User: How does a small protein grip a surface where greasy side chains and exposed backbone lie among charged groups? My target is a bacterial VapC family toxin from a type II toxin-antitoxin system, and my binder is a 79-residue minibinder.

Target: MNVLLDTHVLLWTLADSRKLSPAAVRVYQNPGNVIYVSAASFWEIGIKISLGKLSLHTANWTGELGKELELNGIRWLPIELAHCALVATLPFHHRDPFDRLLVAQALHEGMALMTADAALAAYEIKVVW

Starting binder: MRKLIEPVLAIEEGGYRYFVSVAVYDKNGKIYYSIVYGVYSSDPDDEELSAELLTFTDEEEFEKALEEAKEAVREAARR

The two are predicted to dock like this:
Amino acid sequence: MNVLLDTHVLLWTLADSRKLSPAAVRVYQNPGNVIYVSAASFWEIGIKISLGKLSLHTANWTGELGKELELNGIRWLPIELAHCALVATLPFHHRDPFDRLLVAQALHEGMALMTADAALAAYEIKVVW
Amino acid sequence: MRKLIEPVLAIEEGGYRYFVSVAVYDKNGKIYYSIVYGVYSSDPDDEELSAELLTFTDEEEFEKALEEAKEAVREAARR
Repeated sequence: MNVLLDTHVLLWTLADSRKLSPAAVRVYQNPGNVIYVSAASFWEIGIKISLGKLSLHTANWTGELGKELELNGIRWLPIELAHCALVATLPFHHRDPFDRLLVAQALHEGMALMTADAALAAYEIKVVW
Repeated sequence: MRKLIEPVLAIEEGGYRYFVSVAVYDKNGKIYYSIVYGVYSSDPDDEELSAELLTFTDEEEFEKALEEAKEAVREAARR
């Protein structure tokens, strides 16, 4: 199963895995699953840092997060034009633009989305939590 | 293998969780040490996180940084 992490799940896998549900833990650790992190999540982190909503104190936080992804065998998912196009057609079950892009990527790529936000189940994606 | 990370130090204080988390990775015989430490809100609806991320290949540097991270977290929790 190909699984896309939402931004909060990414951060919890690095800080404290006890924040993940038991089902999310089983999926995360299963070597038969392929775990992805989107460029959209790094965008969200950068925006939240600029707003003072998140503080990552290392100047090279993108490099340090990138190392953690590599060390855990987590794959990179770039933002493609098709993802942007799909976002424009999503119904407004959820208004957070970061979550809407992650949903569009999951739909286009045929991935499950690992998120604690049950509201995202309103889209036609598989939600893991 | 993807790591499950549990804090080696965690302090609950004033509606916040202060933490120090470590991971040790073996990539083709080379050892990497990772420290993530900081504070997040105990409120599950609050997305606030303040953290430092450090990676080392030298065990002595890692051990020194780990003790400094623990001290920083203990001091922050006392405020």

Advisor: It has to cover the nonpolar patches while giving buried polar groups hydrogen-bond partners. Here the binder's N-terminal loop and strands lie against target helices, and its fifth strand pairs with the target's backbone. All structures and binding changes that follow are computed, with none confirmed by measurement.

User: How does Y40S+E47D compare with the starting design in affinity?

Advisor: It is predicted to fall short, so neither replacement stays. Binder Tyr40 rests against target Trp12 and Lys19 and hydrogen-bonds to Asp16, whereas serine hardly reaches the surface. Binder Asp47 keeps glutamate's links to target His8 and Lys48. Losing the ring may be the cost, but the two effects aren't separated.

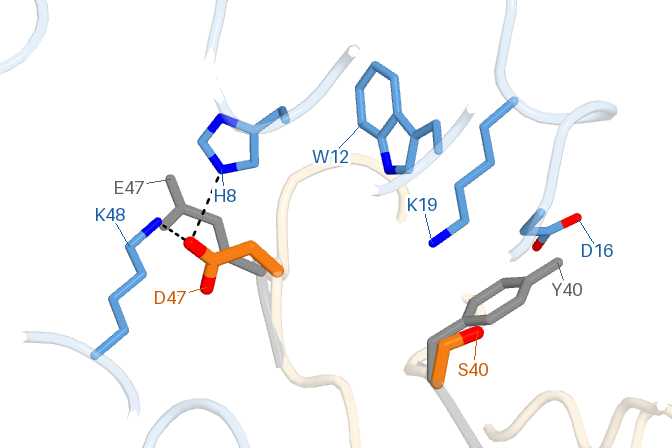
Y40S+E47D, with old side chains gray, new ones orange, and target His8, Trp12, Asp16, Lys19 and Lys48 blue. These views use one predicted model apiece and draw its polar contacts as dashes; some don't hold up in repeat predictions, and the text doesn't count them.

User: If I introduce Y25A+A51V, what happens to binding?

Advisor: Predicted binding drops sharply, and the pair is discarded. Binder Tyr25 normally hydrogen-bonds to target Glu68 and Asn72 and covers Leu71, which alanine is too short to do. Binder Ala51 pairs its backbone with target Ser55 and His57. The mutant has no reliable modelled placement, and either replacement could be responsible.

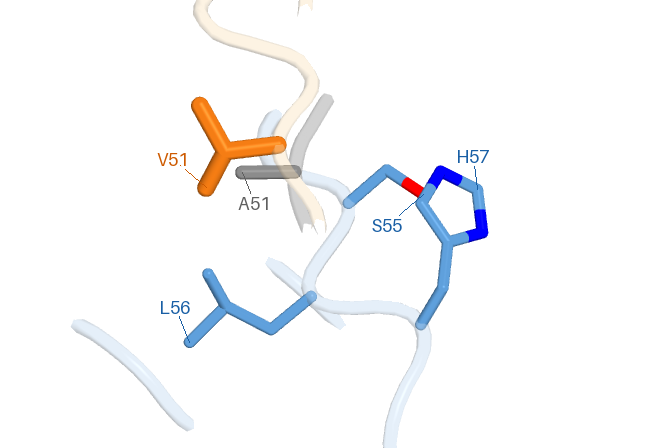
A51V beside target Ser55, Leu56 and His57.

User: How does binding shift, if at all, with R17Y?

Advisor: It doesn't shift appreciably in the prediction, so arginine stays. On the binder's second strand, tyrosine removes a positive charge near target Lys19 and hydrogen-bonds to target Arg18. Meanwhile binder Leu49 loses touch with target Leu11, so small gains and losses may cancel.

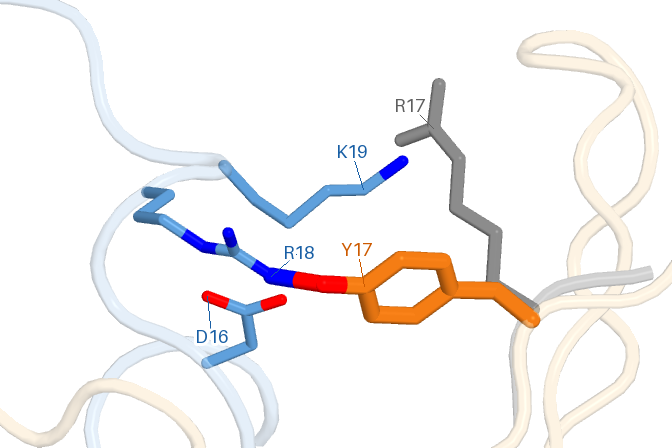
R17Y near target Asp16, Arg18 and Lys19.

User: How does K3Y+P7L look for binding?

Advisor: Poor: predicted binding deteriorates, and both are dropped. In the binder's N-terminal loop, the backbone hydrogen bond from position 3 to target Asn72 disappears, and Leu7 keeps proline's contact with target Arg18 but not Asp16. Binder Ile5 also loses a backbone bond to target Ser17, suggesting that the loop sits less well.

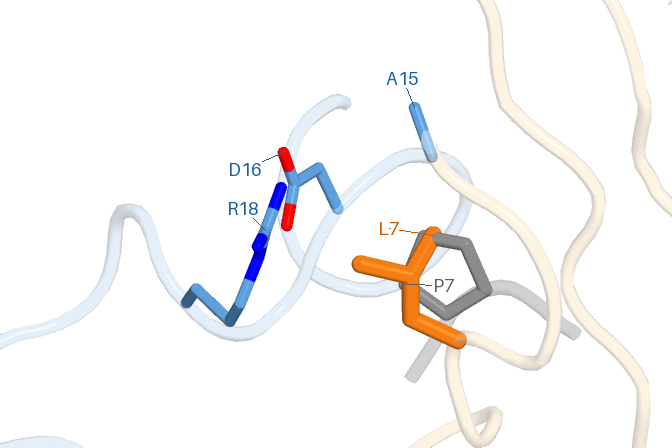
P7L near target Ala15, Asp16 and Arg18.

User: True or false: compared with the best design so far, S21A+A51T changes binding very little.

Advisor: False; predicted binding deteriorates greatly, so neither is kept. Alanine removes the hydroxyl that binder Ser21 offers to the backbone of target Ala15. Threonine, like valine, puts a branch next to the binder's paired backbone at position 51. Either could hurt, but the modelled complex is too uncertain to say.

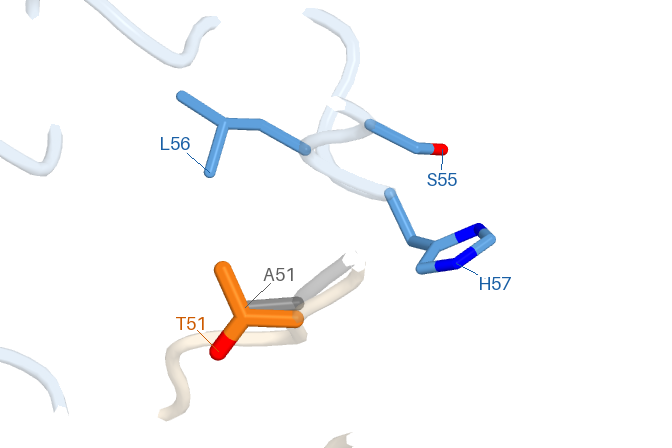
A51T beside target Ser55, Leu56 and His57.

User: I5M: keep or toss, binding-wise?

Advisor: Either, since predicted binding is about the same; isoleucine stays. Both side chains touch target Leu14, but with methionine the binder's backbone bonds to target Thr13 instead of Ser17. The loop seems to find a comparable alternative fit.

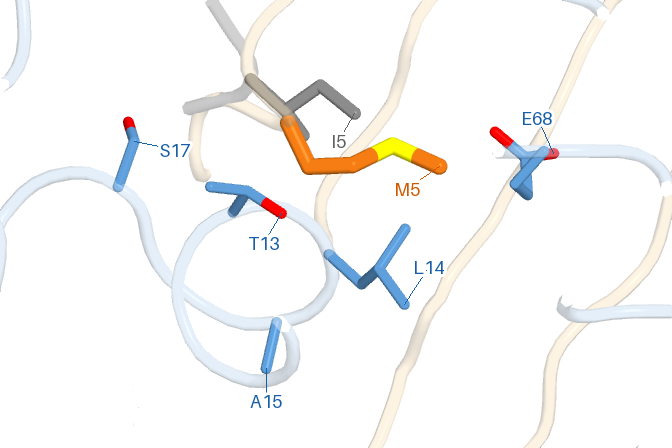
I5M near target Thr13, Leu14 and Ser17.

User: How does Y32W compare with the best design so far?

Advisor: It matches closely in predicted affinity and isn't adopted. On the binder's third strand, tryptophan keeps tyrosine's contact with target Leu71 and also reaches Lys67. The smaller ring apparently covers enough already.

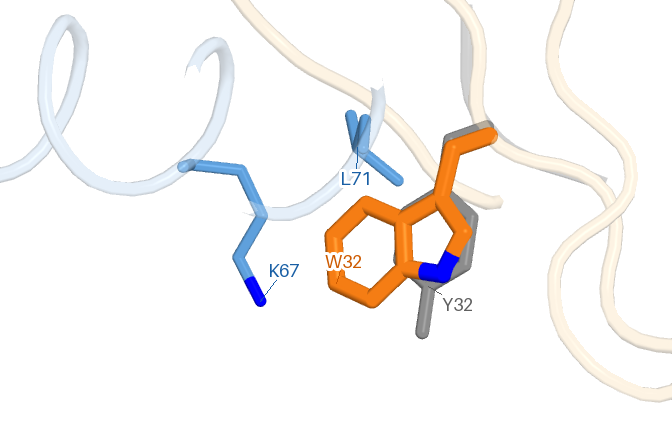
Y32W beside target Lys67 and Leu71.

User: What happens to binding if I introduce R17D?

Advisor: Predicted binding stays put, and so does the design. Reversing the binder's charge should relieve repulsion from target Lys19, but aspartate finds no lasting partner. That repulsion probably costs little, perhaps because water screens it.

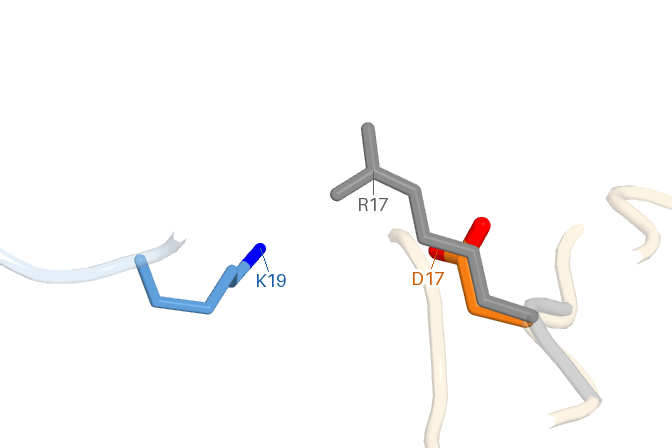
R17D near target Lys19.

User: Does binding shift with E6N?

Advisor: No real shift is predicted, so glutamate remains. Either residue in the binder's loop lies against target Arg18, which suggests that this contact doesn't depend on a negative charge.

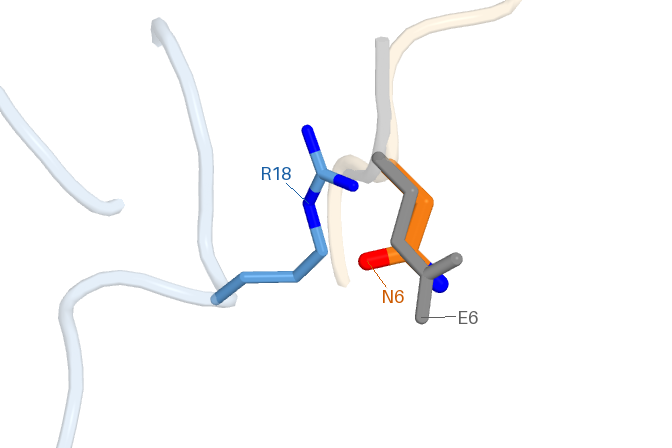
E6N beside target Arg18.

User: How does E47Y+A51F look?

Advisor: Unremarkable, with predicted binding about unchanged, so it isn't carried forward. Binder Tyr47 lies against target His8 and Lys48, giving up glutamate's hydrogen bond to the former and swapping its salt bridge with the latter for a hydrogen bond. Binder Phe51 preserves the strand pairing and adds contact with target Leu11 and Leu56. Position 51 therefore has room for a ring, though the two effects may offset each other.

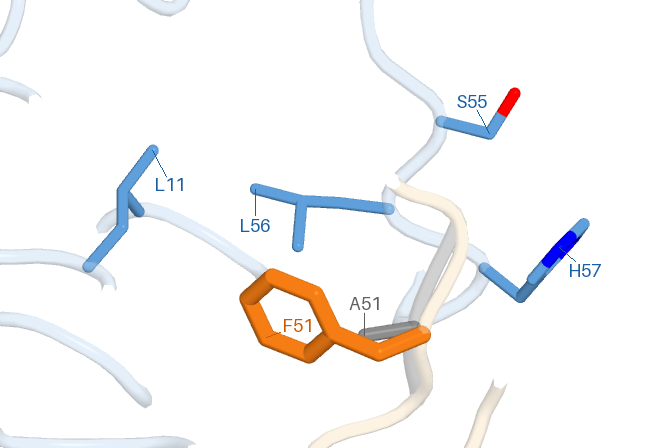
A51F among target Leu11, Ser55, Leu56 and His57.

User: True or false: L4F+S21F changes binding very little.

Advisor: False; predicted binding is far weaker, and the pair is rejected. Binder Leu4 normally nestles against target Ser17, Val25 and Gln29, while binder Ser21 bonds to the backbone of target Ala15. Rings could crowd either spot, and Phe21 cannot make serine's hydrogen bond. No dependable structure emerges to show which matters.

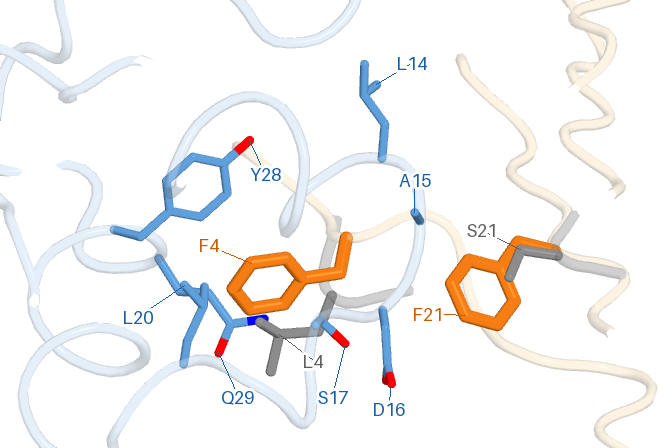
L4F+S21F near target Leu14, Ala15, Ser17, Tyr28 and Gln29.

User: E52Y: keep or toss?

Advisor: Either. Predicted binding is essentially unaffected, so glutamate stays. Tyrosine on the binder's fifth strand leans on target His57 just as glutamate does, and the ring finds no additional partner.

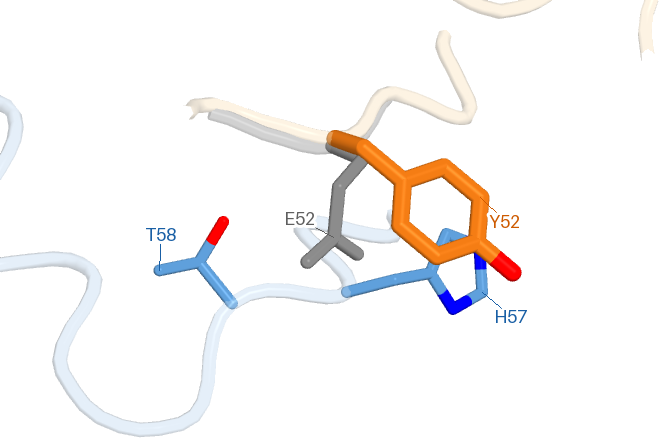
E52Y beside target His57 and Thr58.

User: How does V36F compare in affinity with the best design so far?

Advisor: It is predicted to outperform it and takes its place. On the binder's third strand, valine touches only target Ala15, while phenylalanine covers Leu14 too. Binder Ser21 and Tyr25 also pick up packing against target Ala15 and Glu68, respectively. The ring plausibly fills a nonpolar gap and helps the sheet settle against the target.

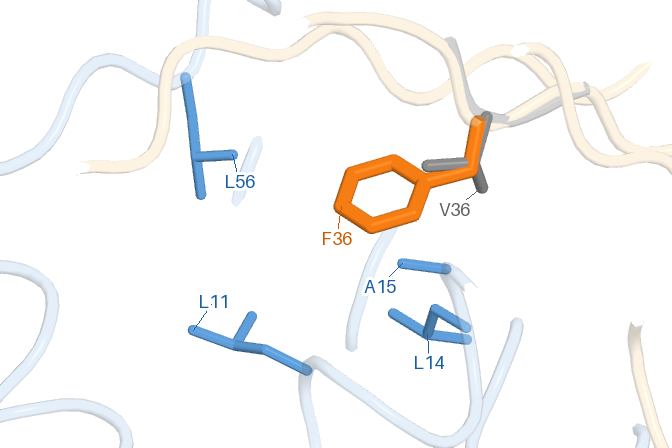
V36F among target Leu11, Leu14, Ala15 and Leu56.

User: Building on that, what happens if I introduce R17Y+L49W?

Advisor: Predicted binding increases, and both join V36F in the best design so far. Binder Trp49 keeps leucine's contacts with target Leu11 and Leu54, extends to Trp12 and Ala15, and adds backbone pairing with Lys53. Binder Tyr17 has no stable contact, whereas arginine in the V36F design forms a salt bridge with target Asp16 but sits near positively charged Arg18. R17Y alone was neutral earlier, so the broad tryptophan ring is the likelier cause, though it isn't tested alone.

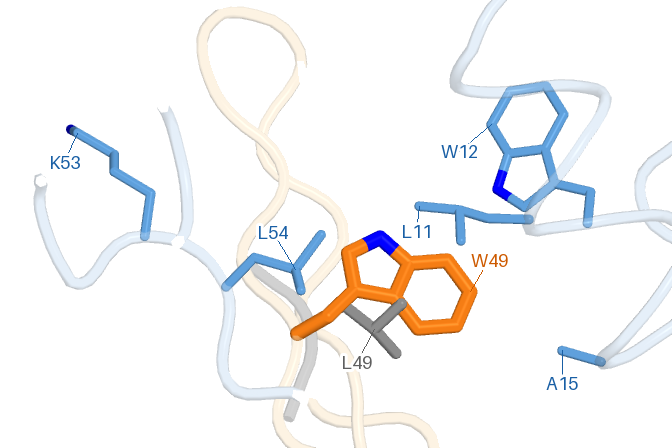
L49W among target Leu11, Trp12, Ala15, Lys53 and Leu54.

User: Which way, if any, does binding shift with I5M+K27F?

Advisor: Downward in the prediction, so both are left out. Binder Phe27 still touches target Leu71 but cannot form lysine's salt bridge with Glu70. Binder Met5 again exchanges target Ser17 for Thr13 as its backbone partner, and neighboring loop residues lose target Asp16, Arg18 and Gln29. Either replacement could contribute.

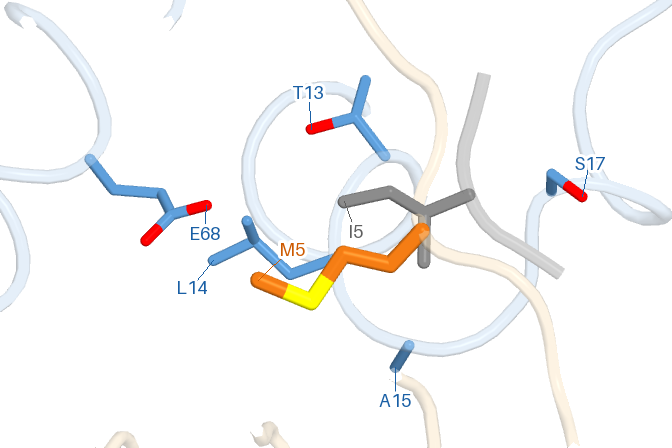
I5M near target Thr13, Leu14, Ser17 and Glu68.

User: How does S21N look for binding?

Advisor: Very poor: predicted binding deteriorates steeply, and serine stays. Binder Asn21 keeps the hydrogen bond to target Ala15 and adds one to the backbone of Leu14, yet binder Ile5 loses a backbone bond to target Ser17. The local contacts don't explain so large a drop. Since mutants carrying alanine or phenylalanine here also fare badly, the spot may need both small size and a hydroxyl.

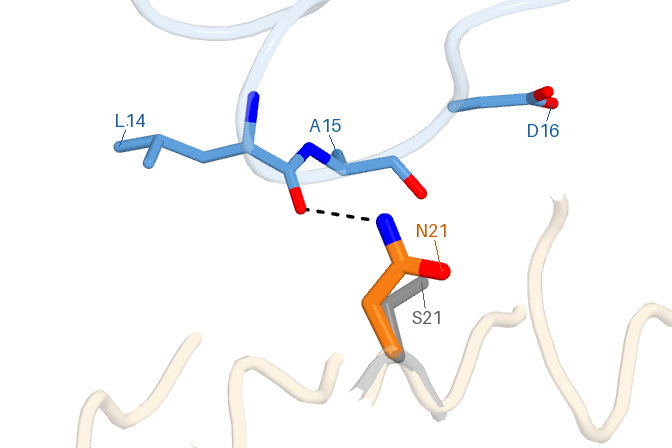
S21N beside target Leu14, Ala15 and Asp16.

User: True or false: I5M+E52A changes binding very little.

Advisor: False; predicted binding weakens, and neither is retained. Binder Ala52 only grazes target His57, where glutamate lies against it. Binder Met5 brings the same loop rearrangement, away from target Asp16, Ser17 and Arg18. This mutant can't apportion the loss between them.

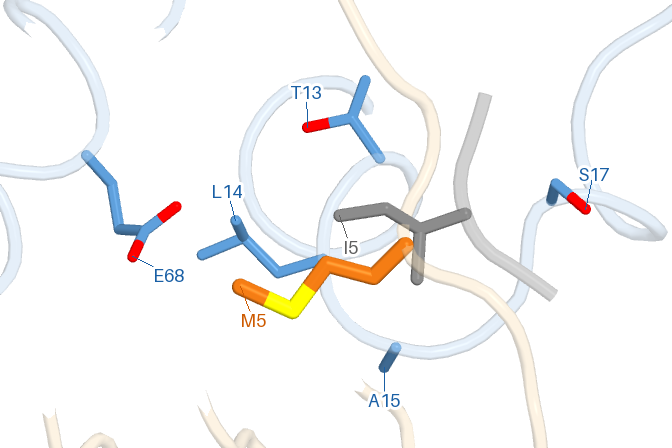
I5M close to target Thr13, Leu14, Ser17 and Glu68.

User: I5M alone, on the best design so far: keep or toss?

Advisor: Toss; predicted binding worsens. Binder Met5 touches target Leu14 and Glu68 and bonds to Thr13, but the Ser17 bonds go, and binder Glu6 and Pro7 lose target Arg18 and Asp16. Methionine could thus account for the losses in both pairs containing it. It was neutral in the starting binder, so its effect appears to depend on the surrounding residues.

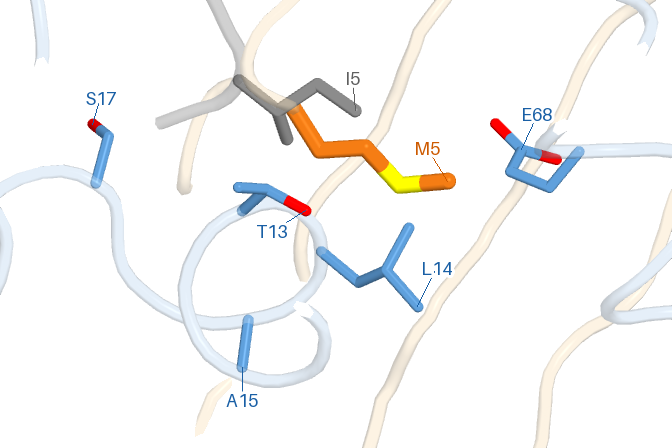
I5M with target Thr13, Leu14, Ala15, Ser17 and Glu68.

User: Which design comes out best overall, and what does this target want?

Advisor: The best is R17Y+V36F+L49W, with a confidently modelled interface and predicted binding far better than the start.

Final binder: MRKLIEPVLAIEEGGYYYFVSVAVYDKNGKIYYSIFYGVYSSDPDDEEWSAELLTFTDEEEFEKALEEAKEAVREAARR

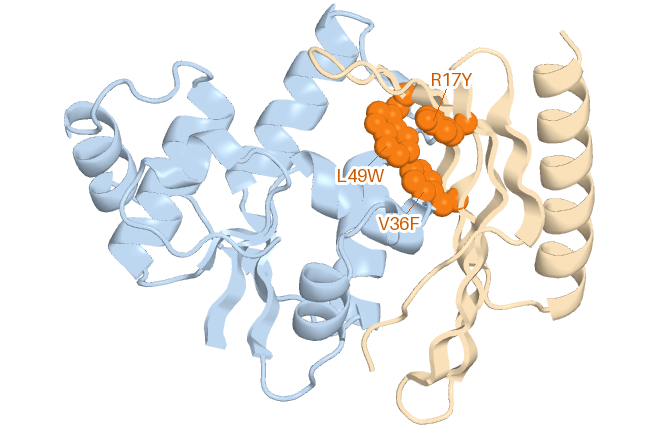
The final complex, with the target pale blue, the binder pale orange, and side chains that differ from the start as orange spheres.

The predictions favor large aromatic side chains over the target's nonpolar patch of Leu11, Trp12, Leu14, Ala15 and Leu54: phenylalanine at binder position 36 and, probably, tryptophan at 49. Beside that patch they favor small, polar Ser21 on the binder, bonded to the backbone of target Ala15. They also favor binder Ile5, with its loop bonded to target Ser17, and the modelled interface relies on binder residues 49 and 51 pairing with the target's backbone.

On weaker evidence from paired replacements, they favor keeping the binder's Lys3, Leu4, Pro7 and Tyr40, along with Tyr25 facing target Glu68 and Asn72, and Lys27 facing Glu70. Binder positions 6, 17, 32 and 52 tolerate the single replacements tried without a predicted gain.

They argue against replacing binder Ser21, against methionine at 5 once the aromatics are in place, and tentatively against valine or threonine at 51. An extra ring or hydrogen bond is no guarantee: the predicted gains come with fuller cover of the nonpolar patch while the backbone bonds stay intact.